The target is a ribosomal protein eL8/eL30/eS12/Gadd45 domain-containing protein from Bacillota.

Target sequence: MRCTSGWRGRWRRMDKELSLLGLCRKAGKLQWGFDMCRESARAKKAALLVAAADVSEKTYKNLRYEADRAGIRAVRLSADMAELGRACGIRAGVASVEDPGFAKAILKERGDRDPGEKEE

Starting nanobody: QVQLQESGGGLVQAGDSLRLSCTTSGSDFGFYRIGWFRQAPGEEREFGASIGRKGRTNYADSVKGRFTISRDNAKNTVYLQMNSLKAEDTAVYYCAARLFWARNSEGGFAYWGQGTQVTVSS

Predicted structure:
Amino acid sequence: MRCTSGWRGRWRRMDKELSLLGLCRKAGKLQWGFDMCRESARAKKAALLVAAADVSEKTYKNLRYEADRAGIRAVRLSADMAELGRACGIRAGVASVEDPGFAKAILKERGDRDPGEKEE
Amino acid sequence: QVQLQESGGGLVQAGDSLRLSCTTSGSDFGFYRIGWFRQAPGEEREFGASIGRKGRTNYADSVKGRFTISRDNAKNTVYLQMNSLKAEDTAVYYCAARLFWARNSEGGFAYWGQGTQVTVSS
């Protein structure tokens, strides 16, 4: 059986995540760094918070707390901080997506199905 | 940010029907689950009904069978049809929205209208 789709699927997902985040930044709809993500969520501008794959568990937990308070999600990307930095031109391990369209597309590329509608 | 505007409130007699409307703007209507909440004087805000982007509905027991929530995607509008109104239905009714990928909790309704008064007299 030739099952190579796993690693190729991961590369495709990472590339699409990064491409979407790069476009989001170019549209002026990306904030980065923890303090900016917190402010974005509290101002109700954030539609999704994202963390690089290699941020500490403490950082990710704190990001999730801010997302939960704001009524949105936080997710961990397939890409690490270095990959995120190259794709978006930022030096940060966390970012806020301030556009629901980009947020939906990023969640779709992660393989998330219509979350929220059927979850308990 | 999505913006919500309620309309259709007013003074009615017990037993009457009333239809509230919630119109969205400033964002894609299809990103949101829309809910109706109400708050009587001196009471905490109470969930009434909600409707998802695909039309799935939830109702509080207190209004089940009397209230119907519906969604018109072409008009970016959610309706609350309230039948057999009672004095206890008197409240400010709020429309609220949550992103459909948000956590499934009342904290997920992050965007709120200003409210519309419904008064049911006997």

All structures and binding effects described here are computed, not measured.

What follows from the binder edits p.Phe31Leu and p.Tyr32Phe in CDR1, p.Gly52Arg in CDR2 and p.Asn104Lys in CDR3? Predicted affinity decreases sharply from the starting design, and no reliable complex emerges. Phe31 originally rests on target Pro100, Gly101 and Lys104, a patch that leucine may cover less well, though any of the four edits could contribute.

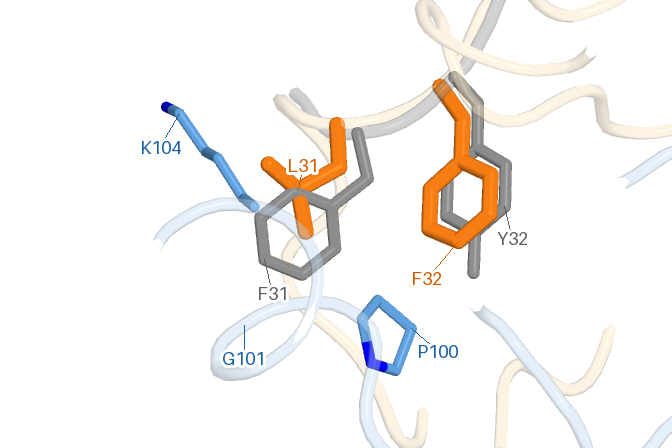
Edits p.Phe31Leu and p.Tyr32Phe, old side chains gray and new ones orange, with target Pro100, Gly101 and Lys104 in blue. Only one of the repeated predictions is pictured each time, with dashes for its possible hydrogen bonds; some don't hold up in repeat predictions, and the text doesn't count them.

How do p.Arg53Tyr, p.Phe100Tyr, p.Trp101Tyr and p.Ala102Gln fare? This variant is expected to be a far weaker binder than the start, with no dependable placement. In CDR3, Trp101 hydrogen-bonds to the target's Ala47 backbone and lies against Pro100, Ala103, Lys104 and Leu107. Tyrosine's smaller ring may be unable to do both jobs.

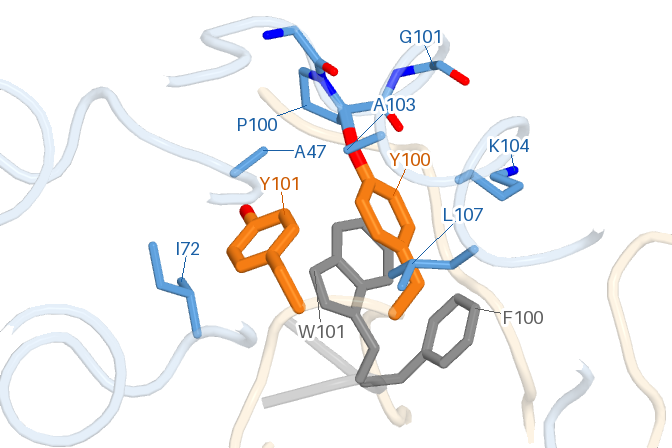
Edits p.Trp101Tyr and p.Phe100Tyr with target Ala47, Pro100, Ala103, Lys104 and Leu107.

What do p.Arg53Asn and p.Ala110Pro do? They are expected to enhance affinity, and the variant becomes the running best. Asn53 gives up a salt bridge to target Asp114 but removes a positive charge near target Lys104. Pro110 keeps the backbone hydrogen bond to target Lys44 and adds packing there. Binder Ala102 gains packing against target Ile72, while binder Arg103 loses its packing against Asp68. Less repulsion and a snugger fit may outweigh the losses.

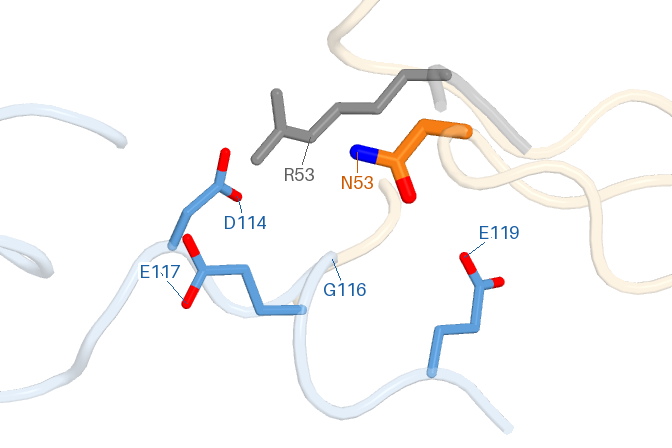
Edit p.Arg53Asn with target Asp114, Glu117 and Glu119.

What happens on adding p.Tyr32Met, p.Arg33Pro, p.Lys54Arg and p.Tyr111Ile? The set is predicted to be severely damaging, leaving the binding geometry unresolved. All four original residues only graze the target, so contacts explain little; proline might distort the end of CDR1.

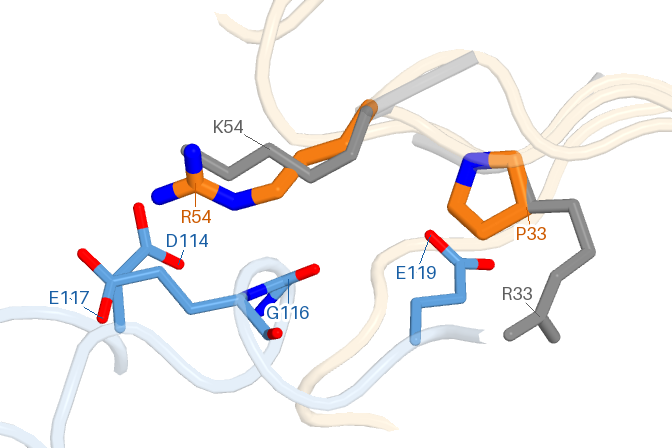
Edits p.Lys54Arg and p.Arg33Pro, superimposed near target Asp114 and Glu119.

How does the binder respond to p.Arg56Lys and p.Asn104Leu? Predicted affinity decreases steeply, and the binder cannot be placed reliably. Its Arg56 lies along target Glu119 and Glu120, hydrogen-bonding to the latter's backbone, and lysine may not reproduce that fit. Leucine also puts a nonpolar group where Asn104 brushes target Asp68.

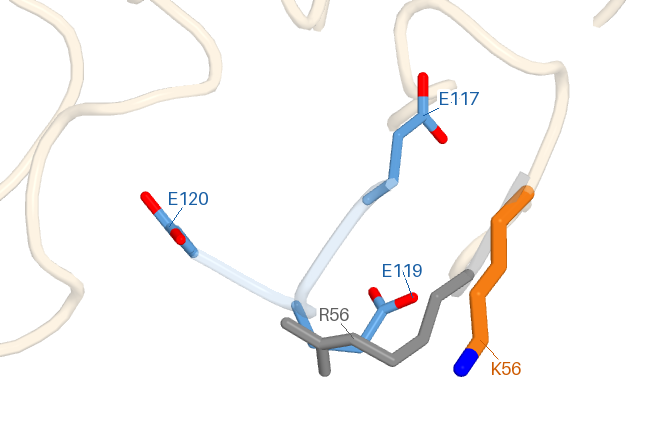
Edit p.Arg56Lys with target Glu117, Glu119 and Glu120.

What about p.Arg56Asp, p.Arg98Gln, p.Asn104Pro and p.Pro110Glu? Together they are computed to be highly unfavorable, yielding no trustworthy complex. Aspartate at binder position 56 would plausibly repel target Glu119 and Glu120, while Glu110 lacks the ring that rests on target Lys44.

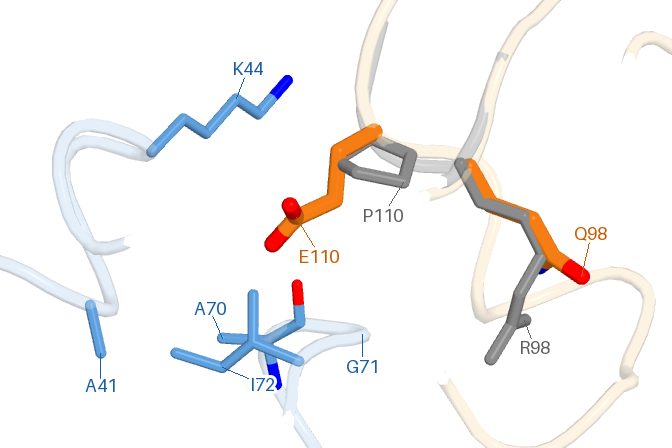
Edits p.Pro110Glu and p.Arg98Gln, superimposed near target Lys44, Gly71 and Ile72.

Where do p.Phe31Leu, p.Ala102Leu, p.Arg103Lys and p.Gly107Gln lead? The result is expected to be a much weaker binder, of uncertain orientation. Besides losing the Phe31 ring, it enlarges Ala102, which sits against target Ile72, and Gly107, whose backbone hydrogen-bonds to that of target Asp68. Crowding is one possible cause.

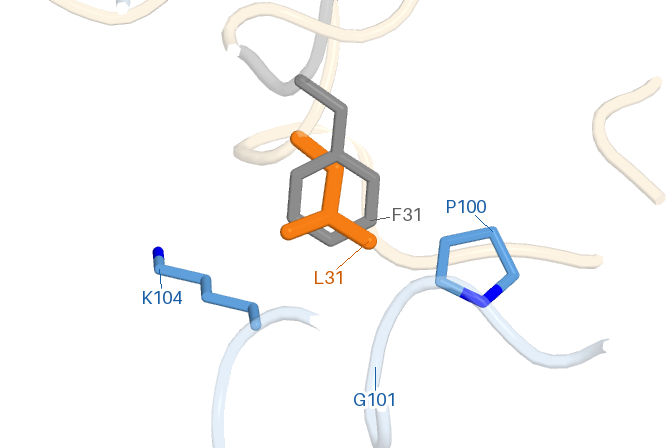
Edit p.Phe31Leu with target Pro100, Gly101 and Lys104.

What is the effect of p.Lys54Asn, p.Phe100Asn, p.Arg103Tyr and p.Asn104His? They are expected to reduce affinity greatly, and no clear binding mode remains. In the running best, Phe100 covers target Asp114, Pro115 and Gly116, whereas the other three touch only lightly. Trading that ring for a small polar amide is the likeliest cost.

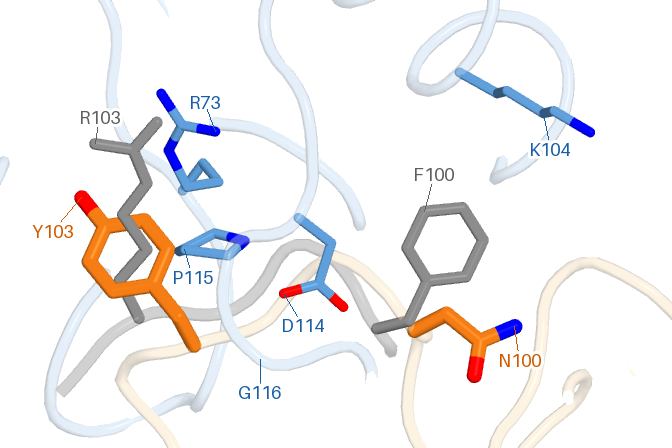
Edits p.Arg103Tyr and p.Phe100Asn with target Arg73, Asp114, Pro115 and Gly116.

How do p.Tyr32Phe, p.Asn53Gly, p.Leu99Asn and p.Phe100Ile compare with the running best? They are predicted to be very damaging, with no credible docked structure. Binder Leu99 makes a nonpolar contact with target Ala47 that asparagine probably suits poorly, and branched isoleucine may not replace the flat face of Phe100.

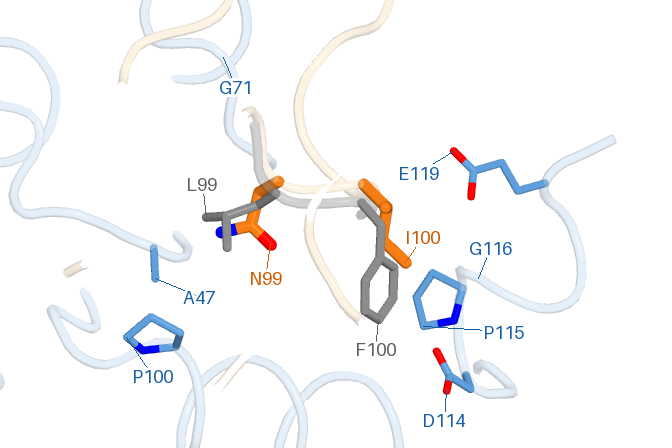
Edits p.Phe100Ile and p.Leu99Asn, superimposed near target Ala47, Asp114 and Pro115.

What comes of pairing p.Arg103Gln with p.Pro110Glu? Predicted affinity decreases markedly, and the complex is left undefined. Binder Arg103 only skims target Asp68 and Ile72, so losing proline's rigidity and packing beside target Lys44 may matter more. Offering that lysine an opposite charge does not appear to compensate.

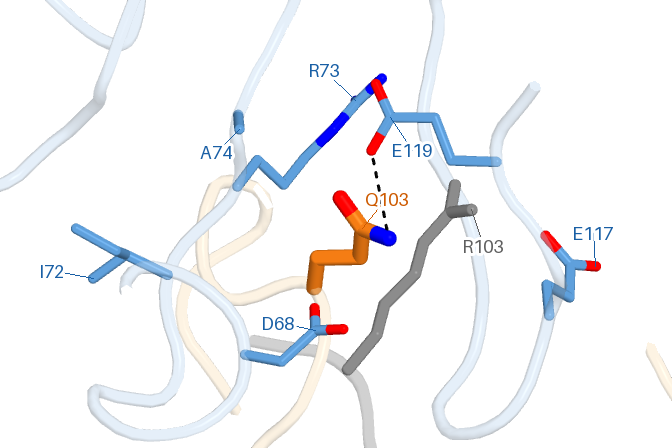
Edit p.Arg103Gln with target Asp68, Ile72 and Arg73.

How do p.Ser27Ile and p.Gly52Leu turn out? The pair is computed to be strongly unfavorable, without a reliable bound arrangement. Binder Ser27 hardly reaches target Pro100, and Gly52 has no stable partner, so contacts offer no explanation. CDR2 may lack room for a side chain at position 52.

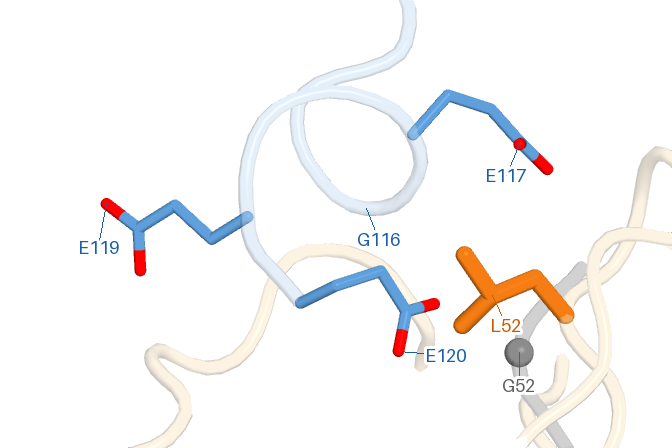
Edit p.Gly52Leu with target Glu117, Glu119 and Glu120.

What results from p.Gly52Ile and p.Pro110Gln? This variant is expected to be a far weaker binder. Ile52 just reaches target Glu120, and Gln110 retains the backbone hydrogen bond to target Lys44 but loses proline's packing. Binder Tyr111 gains a hydrogen bond to the Lys44 backbone, while Ala102 stops packing against target Ile72. The lost packing may count for more than the added bond.

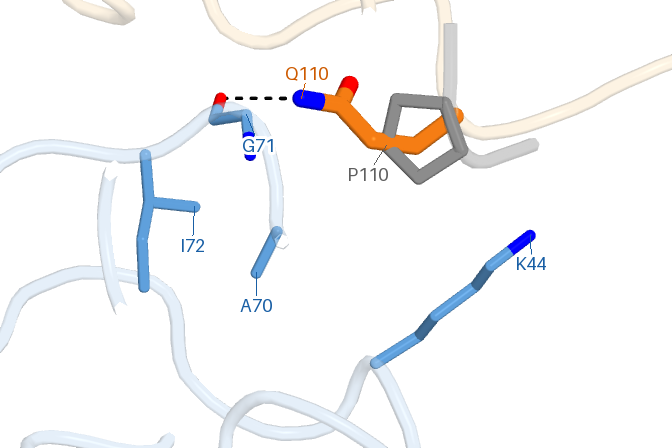
Edit p.Pro110Gln with target Lys44, Gly71 and Ile72.

What do p.Arg98Lys and p.Arg103Tyr bring to CDR3? They are predicted to be advantageous, and both join the running best. Lys98 settles against target Gly71, whereas arginine has no lasting contact, and binder Ser105 meets Gly71 too. Tyr103 exchanges faint contacts with target Asp68 and Ile72 for equally faint ones with Pro115, Gly116 and Lys118. The gain may therefore come from reseating the loop, though neither edit is tested alone.

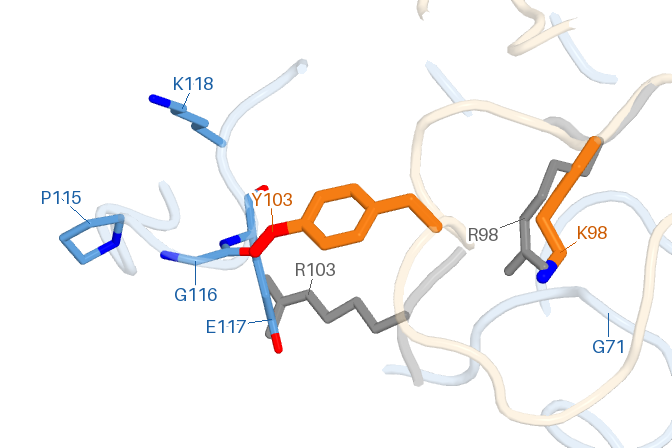
Edits p.Arg103Tyr and p.Arg98Lys, superimposed near target Gly71, Pro115, Gly116 and Lys118.

How does that loop take p.Lys98Pro and p.Ala102Leu? These edits are expected to reduce affinity drastically, and no convincing complex forms. Proline removes the lysine that meets target Gly71 and may bend the loop, while leucine may be too large for alanine's place against target Ile72.

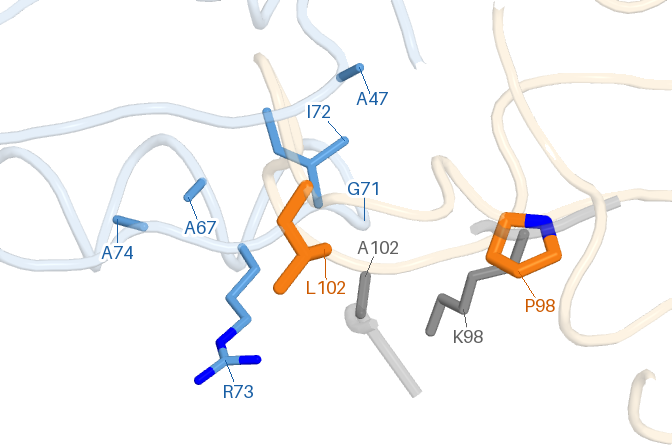
Edits p.Ala102Leu and p.Lys98Pro, superimposed near target Gly71, Ile72 and Arg73.

What happens with p.Asn53Arg, p.Trp101Tyr, p.Ser105Ile and p.Pro110Ala? The combination is computed to be very unfavorable, and its placement is uncertain. It reverses both earlier accepted edits at positions 53 and 110 and enlarges Ser105 beside target Gly71. It also shrinks Trp101, which now contacts target Arg73 as well as its original partners, probably a costly loss.

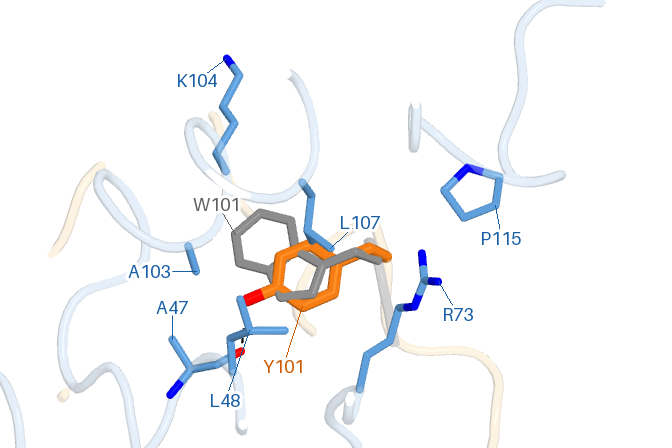
Edit p.Trp101Tyr with target Ala47, Arg73, Ala103, Lys104 and Leu107.

What about p.Phe31Leu with p.Tyr111Gln? Predicted affinity decreases greatly, with no well-defined complex. Binder Tyr111 only brushes target Lys44 and Ala46, which points toward the loss of Phe31 from target Pro100, Gly101 and Lys104, although a structural role for the tyrosine remains possible.

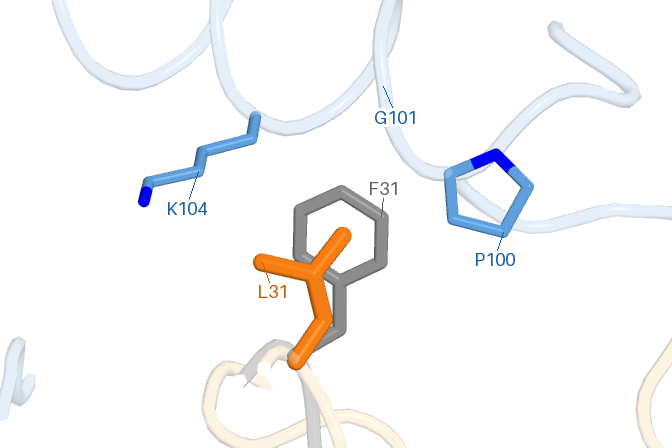
Edit p.Phe31Leu beside target Pro100, Gly101 and Lys104.

How do p.Asp28Thr, p.Lys54Arg, p.Gly107Phe and p.Phe109Tyr fare? Predicted affinity increases, and all four are carried forward. In place of glycine's backbone hydrogen bond to target Asp68, Phe107 lies across the target helix at Tyr65, Asp68 and Arg69. Arg54 gains packing against target Glu120, Thr28 newly grazes target Pro100, and position 109 still lacks a steady partner.

Elsewhere, binder Trp101 adds a backbone hydrogen bond to target Arg73, and binder Ala102 and Tyr103 meet target Gly71 and Ala67, respectively. Packing is lost between binder Leu99 and target Pro100, and between binder Ser105 and target Gly71. Aromatic cover for the helix and arginine beside the acidic tail plausibly help, but their shares cannot be separated.

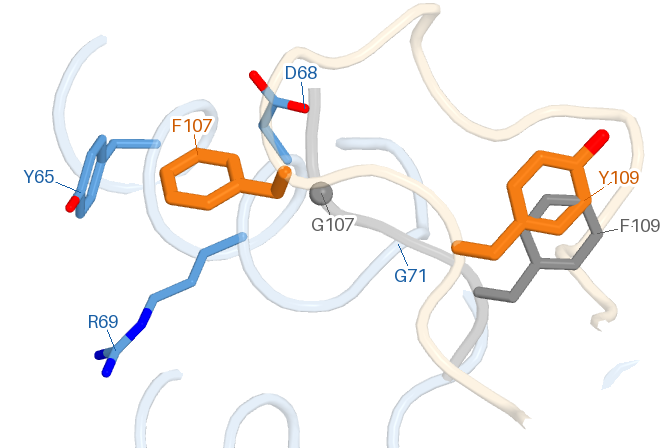
Edits p.Gly107Phe and p.Phe109Tyr with target Tyr65, Asp68, Arg69 and Gly71.

The overall best design carries p.Asp28Thr, p.Arg53Asn, p.Lys54Arg, p.Arg98Lys, p.Arg103Tyr, p.Gly107Phe, p.Phe109Tyr and p.Ala110Pro. It is expected to be a far stronger binder than the start, and its interface is modelled with confidence.

Final sequence: QVQLQESGGGLVQAGDSLRLSCTTSGSTFGFYRIGWFRQAPGEEREFGASIGNRGRTNYADSVKGRFTISRDNAKNTVYLQMNSLKAEDTAVYYCAAKLFWAYNSEFGYPYWGQGTQVTVSS

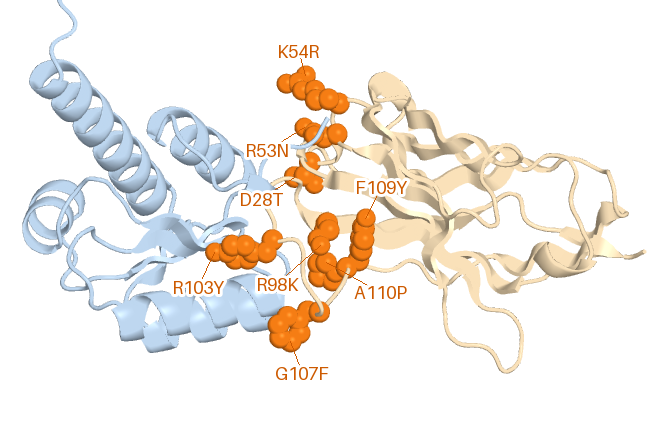
The whole final complex, with the target pale blue, the binder pale orange and side chains that differ from the start as orange spheres.

Against this target, the predictions favor an interface built on aromatic side chains. Binder Phe31, Phe100 and Trp101 gather around target Lys104, with tryptophan also hydrogen-bonding to Ala47 and Arg73. Binder Tyr103 and Phe107 cover the helix around target Asp68, supported by hydrogen bonds from Tyr103 to target Arg64 and from Ser105 to Asp68. Nonpolar Leu99 and small Ala102 suit target Ile72, Pro110 suits the site by target Lys44, and arginines at binder positions 54 and 56 suit the target's terminal Glu120.

The predictions disfavor shrinking binder Phe31 or Trp101, removing the Phe100 ring, enlarging Gly52 or Ala102, and replacing Arg56, Asn104 or Pro110. Because every variant combines several edits, these are recurring patterns rather than isolated effects.